The target is a cupin domain-containing protein from Sphingomonadales, and the sequence used here may be a single domain of it. The site combines strands bearing hydrophobic side chains with loops rich in acidic residues and a short helical stretch.

Target sequence: MTIVCFGSLDPAGVDAGPASDRIVSGDPRATLWVYHESEDGRFSAGVWQCTPGRWRIACEEQEYCHILSGSGAVISSDGRRFSITAGDQFVVPSGFVGEWEVVETMKKNWVVMLP

The binder is a 125-residue nanobody that starts as: DVQLVESGGGLVQPGGSLRLSCAASGRTISDDAVGWFRQAPGKEREFVVAINAKGYTRDAVSLEGRFTISRDNAKNTVYLQINSLRPEDTAVYYCASWSGSFYTGSNGDIGVDYWGQGTLVTVSS

The two are predicted to dock like this:
Amino acid sequence: MTIVCFGSLDPAGVDAGPASDRIVSGDPRATLWVYHESEDGRFSAGVWQCTPGRWRIACEEQEYCHILSGSGAVISSDGRRFSITAGDQFVVPSGFVGEWEVVETMKKNWVVMLP
Amino acid sequence: DVQLVESGGGLVQPGGSLRLSCAASGRTISDDAVGWFRQAPGKEREFVVAINAKGYTRDAVSLEGRFTISRDNAKNTVYLQINSLRPEDTAVYYCASWSGSFYTGSNGDIGVDYWGQGTLVTVSS
């Protein structure tokens, strides 16, 4: 068994929504690159990119995010806006309900753990 | 082309059980992740349960383990067993498939490659 080096891989990108019935505004289109996934699929890591727009999220996973480029916000269900931009690191905890907004095309590294 | 066809929906009594089927054609789904989603009247489509190519399963925590997915690769078919049915389980149930991974993005249904047409489950009061 060895470590998984993202720089040594070239996974195919997959369309990652968001689903049209969740879109609040704009025409956001996400691409997902999965660099690692455990055999049971509960732990994974990769890269994500999304064009401008705003959509509703309801998260069952815990997700670590490291924003590489772009700008936007995460908005909680009570309306609080958490601005995010390149360099920011945060966790979207399991059970979070709110919205994701992309203002400038956003790219992030992510790690998720499914329940 | 590629089709996912759900069957087995209908009217059931509270506390009852129901088994839904999702038969795939035009593509062998043995290497896919396959899952079930549902949409109740006036609500967003929500994740129910999924199975990956290796047979590991994941379910929505809020559903309390009442929903069990299984896979029969010889029949290119996936099943959803629904137990202890409640009126709030009334919804259209959709089969979905995507490329091998459980992670579907930040909102749980991103990246679905193929959707079925849905089958209605009604739980009477």

Numbering is sequential along each chain, with no antibody scheme. Every structure and outcome here is a computed prediction, and none is a measurement. Each trial mutates the baseline, the best binder so far.

At the start, the binder's framework E44 forms salt bridges with target R22 and R56. CDR2 meets target E39, D40, E60 and L114, while CDR3 reaches across the strands to target R22.

Trial 1 changes S to G at position 101 and D to E at position 109, and predicted binding afterward is about the same. Position 101 only grazes the target either way. The longer glutamate rests against target A19 and loses the salt bridge to R22, with no evident net cost.

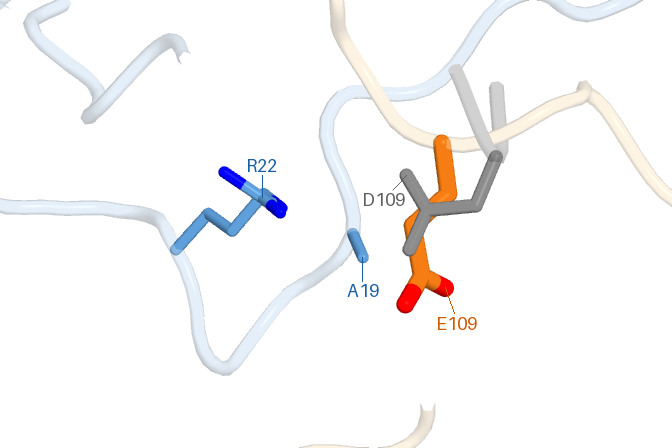
D to E at position 109, with the old side chain gray, the new one orange, and target A19 and R22 blue. Each close-up shows one of several predicted models, with close polar atoms joined by dashes; the description keeps to bonds found in a majority of the models.

In trial 2, D to L at position 109 leaves the nanobody a roughly equal binder in the prediction. Leucine gives up the salt bridge to target R22 and just brushes A19, suggesting that this charge pair is dispensable.

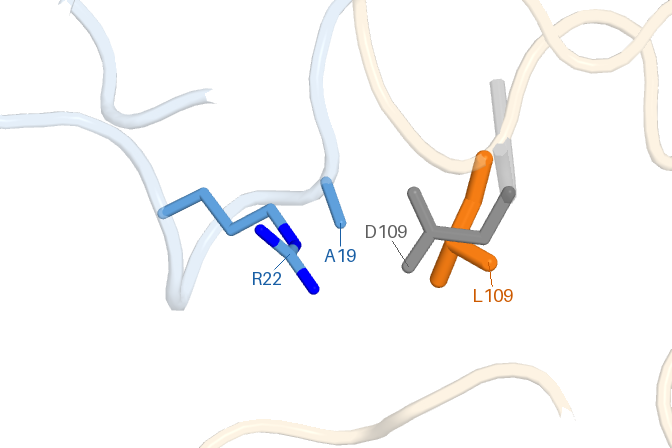
D to L at position 109, beside target A19 and R22.

In trial 3, G to R at position 111 basically pushes predicted binding nowhere. Glycine hardly reaches the target, whereas arginine lies along target D15, A16 and G17 and forms a salt bridge with D15. The added contacts bring no clear gain, perhaps because ordering a flexible side chain has a cost.

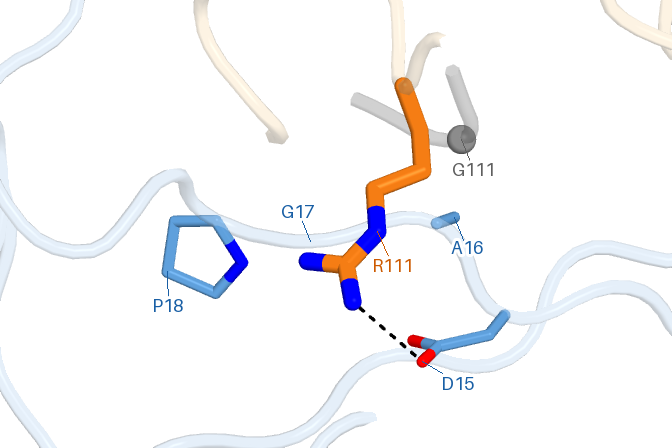
G to R at position 111, beside target D15, A16, G17 and P18.

In trial 4, N to K at position 52 makes predicted binding weaker. Asparagine hydrogen bonds to the backbone of target E39, and with lysine the binder cannot be placed reliably. Although this loop is acidic, a short hydrogen-bonding side chain may suit it better than a long positive one.

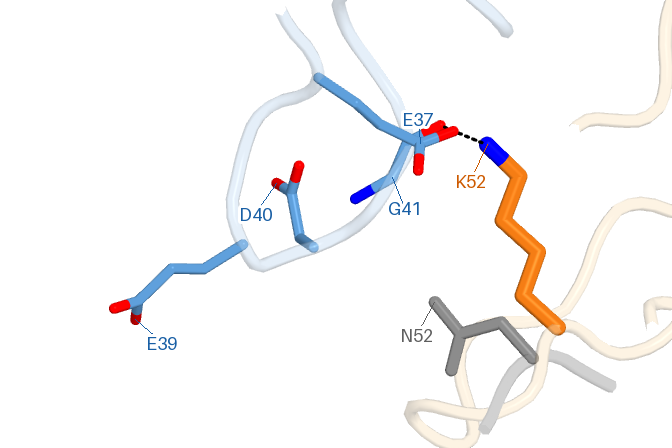
N to K at position 52, beside target E37, E39, D40 and G41.

In trial 5, modelled binding after Y to I at position 103 is about the same. Tyrosine sits against target V112, while isoleucine only skims L114. A new hydrogen bond from the backbone of binder S106 to target E61 may offset the lost packing.

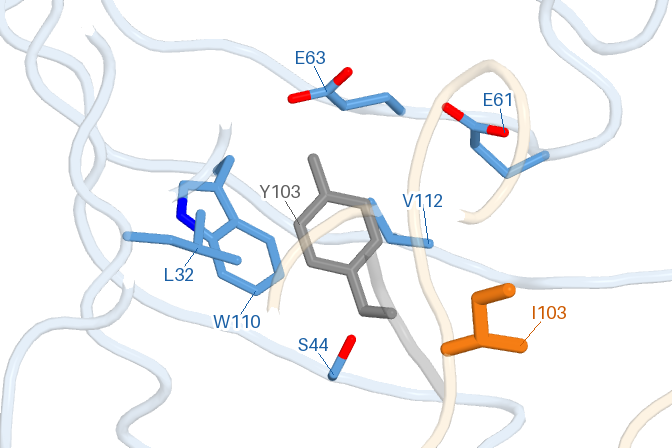
Y to I at position 103, among target L32, E61, E63, W110 and V112.

Trial 6 pairs N to F at position 52 with Y to F at position 103, leaving a weaker predicted binder. The old residues contact target E39 and V112 respectively, but the variant has no dependable placement. The two preceding trials point toward position 52, though this pair does not isolate it.

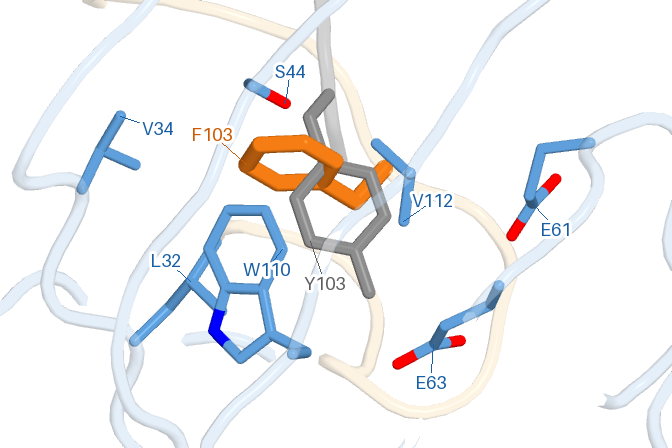
Y to F at position 103, overlaid on the earlier pose near target L32, E63, W110 and V112.

In trial 7, D to V at position 109 scarcely moves predicted binding. The salt bridge to target R22 gives way to glancing contacts with A16, G17, A19 and R22. Acidic and hydrophobic side chains both seem acceptable here.

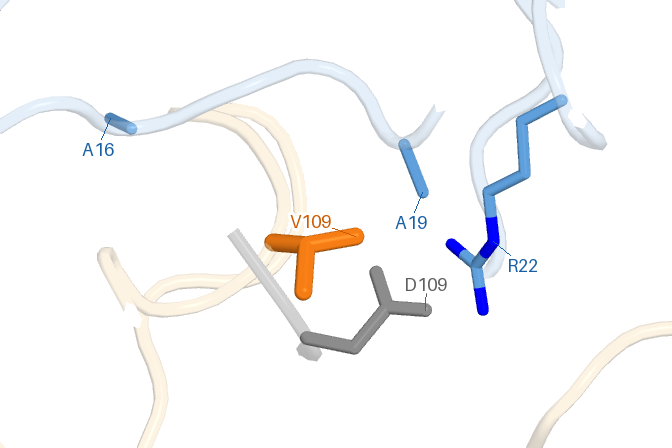
D to V at position 109, beside target A16, A19 and R22.

In trial 8, G to L at position 111 makes little difference to computed binding. Leucine covers target D15, A16 and G17, where glycine makes minimal contact. As with arginine, covering more of this loop earns nothing evident.

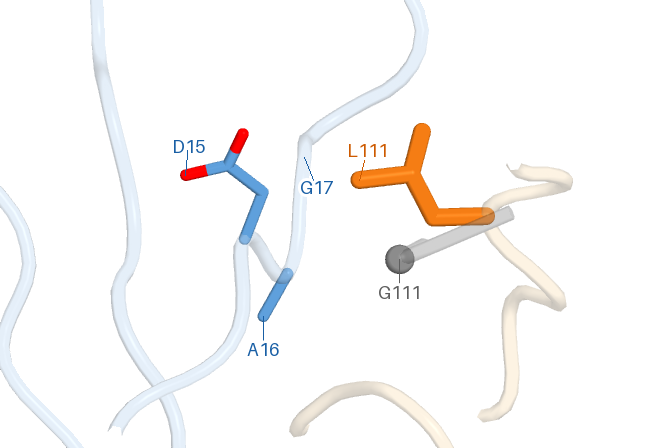
G to L at position 111, beside target D15, A16 and G17.

In trial 9, predicted binding after Y to E at position 56 is weaker. Tyrosine lies against target E39 and D40, and the glutamate variant finds no trustworthy pose. Losing the ring and putting a negative charge beside acidic residues could both contribute. The starting design is still the baseline.

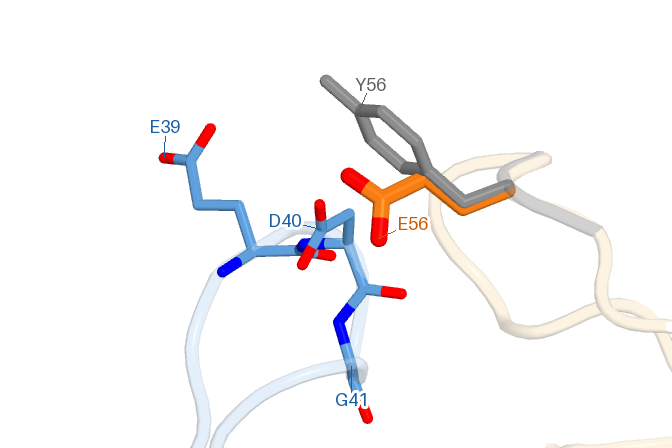
Y to E at position 56, overlaid on the earlier pose near target E39, D40 and G41.

Trial 10 combines R to F at position 58 with S to M at position 106, leaving a stronger predicted binder. Position 58 loses its salt bridge to target E60, keeps L114 and adds P115. Position 106 trades a hydrogen bond to target E63 for packing against E60 and L114. Nonpolar side chains appear to suit this patch, though neither mutation can be credited alone. Both enter the baseline.

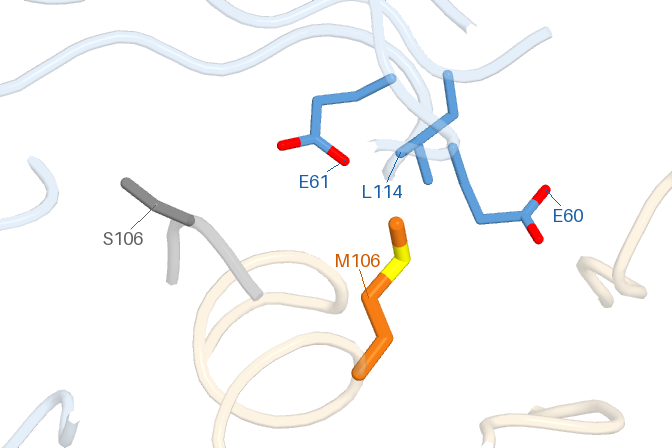
S to M at position 106, with the old binder overlaid on the new pose near target E60, E61 and L114.

Trial 11 changes Y to L at position 103 and N to Y at position 107, and basically pushes modelled binding nowhere. In this baseline, binder Y103 contacts target L32, E61, W110 and V112 and hydrogen bonds to E63; leucine keeps only L32. Position 107 loses its hydrogen bond to target E61. The binder shifts, and a new salt bridge from its R45 to target D21 may compensate. Neither mutation is kept.

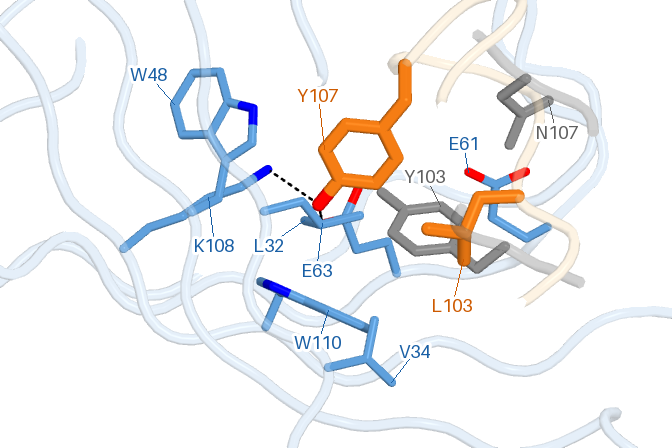
Y to L at position 103 and N to Y at position 107, among target L32, E61, E63 and W110.

In trial 12, F to K at position 102 makes predicted binding stronger. Phenylalanine contacts target G41 and L114, with a hydrogen bond from its backbone to E37. Lysine instead lies against target V14 and hydrogen bonds to the backbone of D15, a fitting role for a long chain with a polar tip.

The whole binder moves: its R45 pairs with target D21, its F47 meets target E60, and CDR2 lets go of target E39. The gain may therefore belong to the new pose as a whole. The mutation joins the baseline.

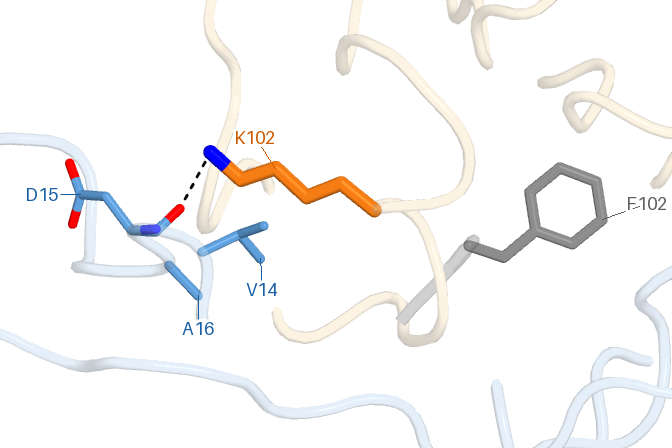
F to K at position 102, with the old binder overlaid on the new pose near target V14, D15 and A16.

Trial 13 restores the starting residues with F to R at position 58 and M to S at position 106, and predicted binding afterward is far weaker. Arginine keeps target L114 but loses P115. Serine meets target I57, whereas methionine only grazes E61 in this baseline. The pose shifts, and binder Y56 leaves target R42. The pair from trial 10 evidently still matters.

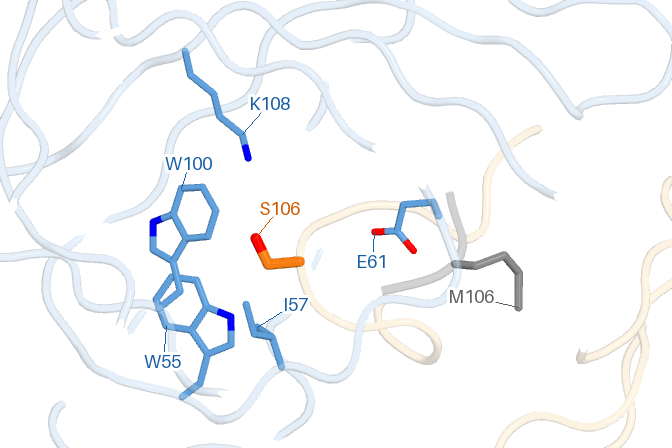
M to S at position 106, with the old binder overlaid on the new pose near target W55, I57 and E61.

In trial 14, K to R at position 102 and T to Y at position 104 leave a weaker predicted binder. Arginine loses the hydrogen bond to target D15 and most of the contact with V14. Threonine fits against target V34 and W110, while tyrosine merely brushes V112. Either loss could be responsible.

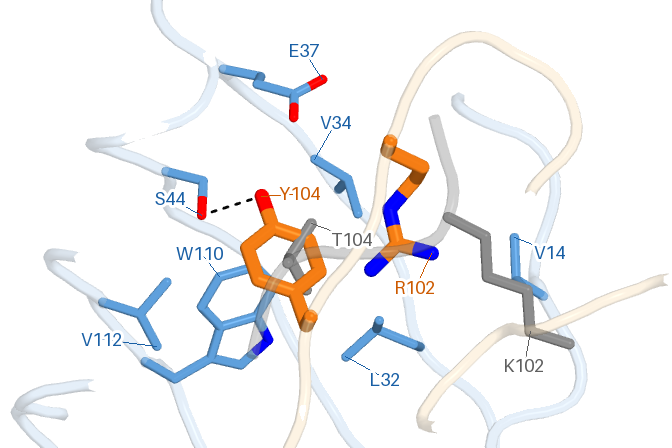
K to R at position 102 and T to Y at position 104, among target V14, V34, E37, W110 and V112.

In trial 15, T to Y at position 104 alone pushes computed binding downward. The ring contacts target L32, V34 and E37 but loses threonine's contact with W110. Binder N107 and G108 also lose backbone hydrogen bonds to target E61 and A58, suggesting that the extra bulk displaces CDR3.

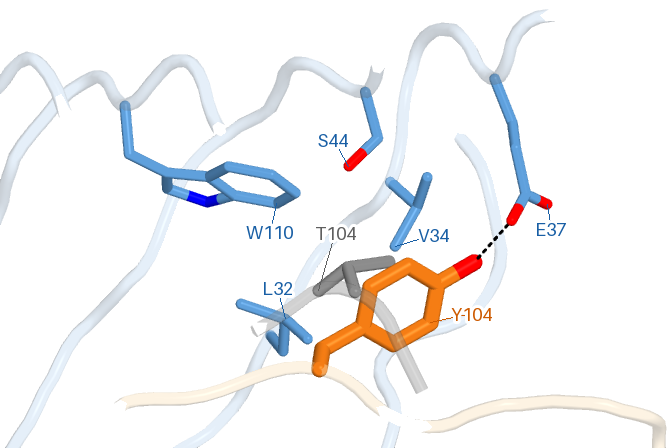
T to Y at position 104, among target L32, V34, E37 and W110.

In trial 16, N to I at position 107 makes predicted binding weaker. The backbone hydrogen bond to target E61 survives, but the side chain leaves target I57 and C59 for L114, and binder G108 loses its bond to target A58. A side chain branched so near the backbone may fit this loop poorly.

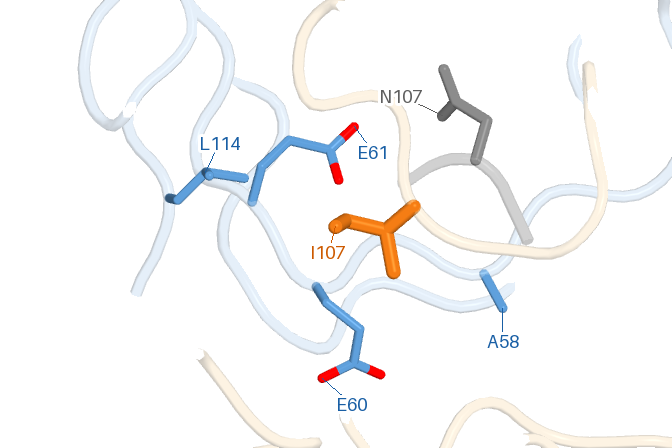
N to I at position 107, with the old binder overlaid on the new pose near target A58, E60, E61 and L114.

In trial 17, modelled binding after G to K at position 105 is weaker. Glycine lightly touches target E61 and V112. Lysine gains a salt bridge to target E63 but comes close to the positive K108, and binder E44 loses its bridge to target R22. Repulsion or crowding may outweigh the new pairing.

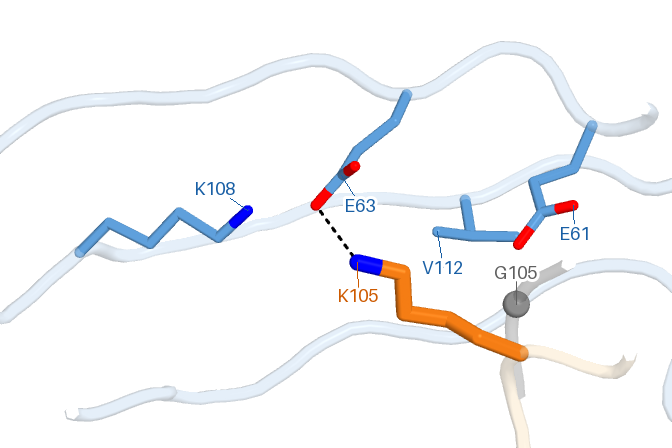
G to K at position 105, among target E61, E63, K108 and V112.

In trial 18, N to G at position 107 leaves the nanobody a stronger predicted binder. Glycine gives up contact with target I57 and C59 but keeps the backbone hydrogen bond to E61, and binder M106 now reaches target W110. Binder G108 loses its bond to target A58 here too, so that loss alone is unlikely to explain the isoleucine result. Glycine's flexibility may let the loop settle closer. The mutation is kept.

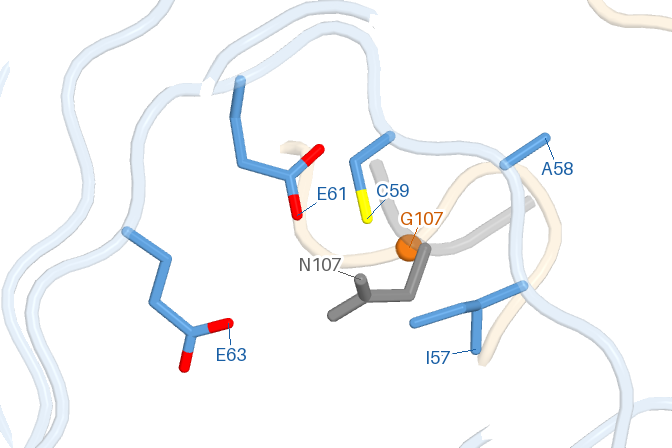
N to G at position 107, among target I57, A58, C59, E61 and E63.

The best design carries R to F at position 58, F to K at position 102, S to M at position 106 and N to G at position 107. It is predicted to bind far better than the start, with moderate confidence in the modelled interface.

Final sequence: DVQLVESGGGLVQPGGSLRLSCAASGRTISDDAVGWFRQAPGKEREFVVAINAKGYTFDAVSLEGRFTISRDNAKNTVYLQINSLRPEDTAVYYCASWSGSKYTGMGGDIGVDYWGQGTLVTVSS

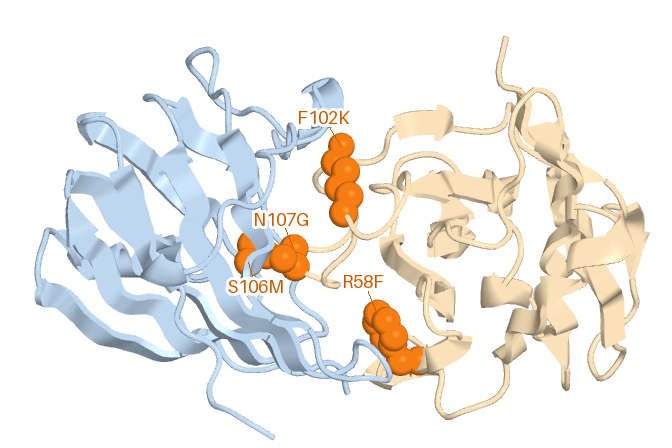
The final complex, with the target pale blue, the binder pale orange and side chains that differ from the start as orange spheres.

Against this target, the predictions favor nonpolar contact at the binder's positions 58 and 106, tested only as a pair: phenylalanine against target L114 and P115, and methionine against target L32, E63 and W110. They also favor lysine at 102, reaching target V14 and D15, and small residues nearby in CDR3, namely threonine at 104 and glycine at 105 and 107. Around these, binder N52 hydrogen bonds to the backbone of target D40, binder Y56 engages target R42, L114 and P115, and framework E44 and R45 supply salt bridges to target R22, R56 and D21.

The predictions argue against lysine at binder positions 52 and 105, glutamate at 56, tyrosine at 104 and isoleucine at 107. Positions 103, 109 and 111 tolerate several substitutions in the earlier poses, without benefit. Although the site is rich in acidic residues, an added salt bridge does not by itself improve predicted binding, and the fit of the loops appears to count for more.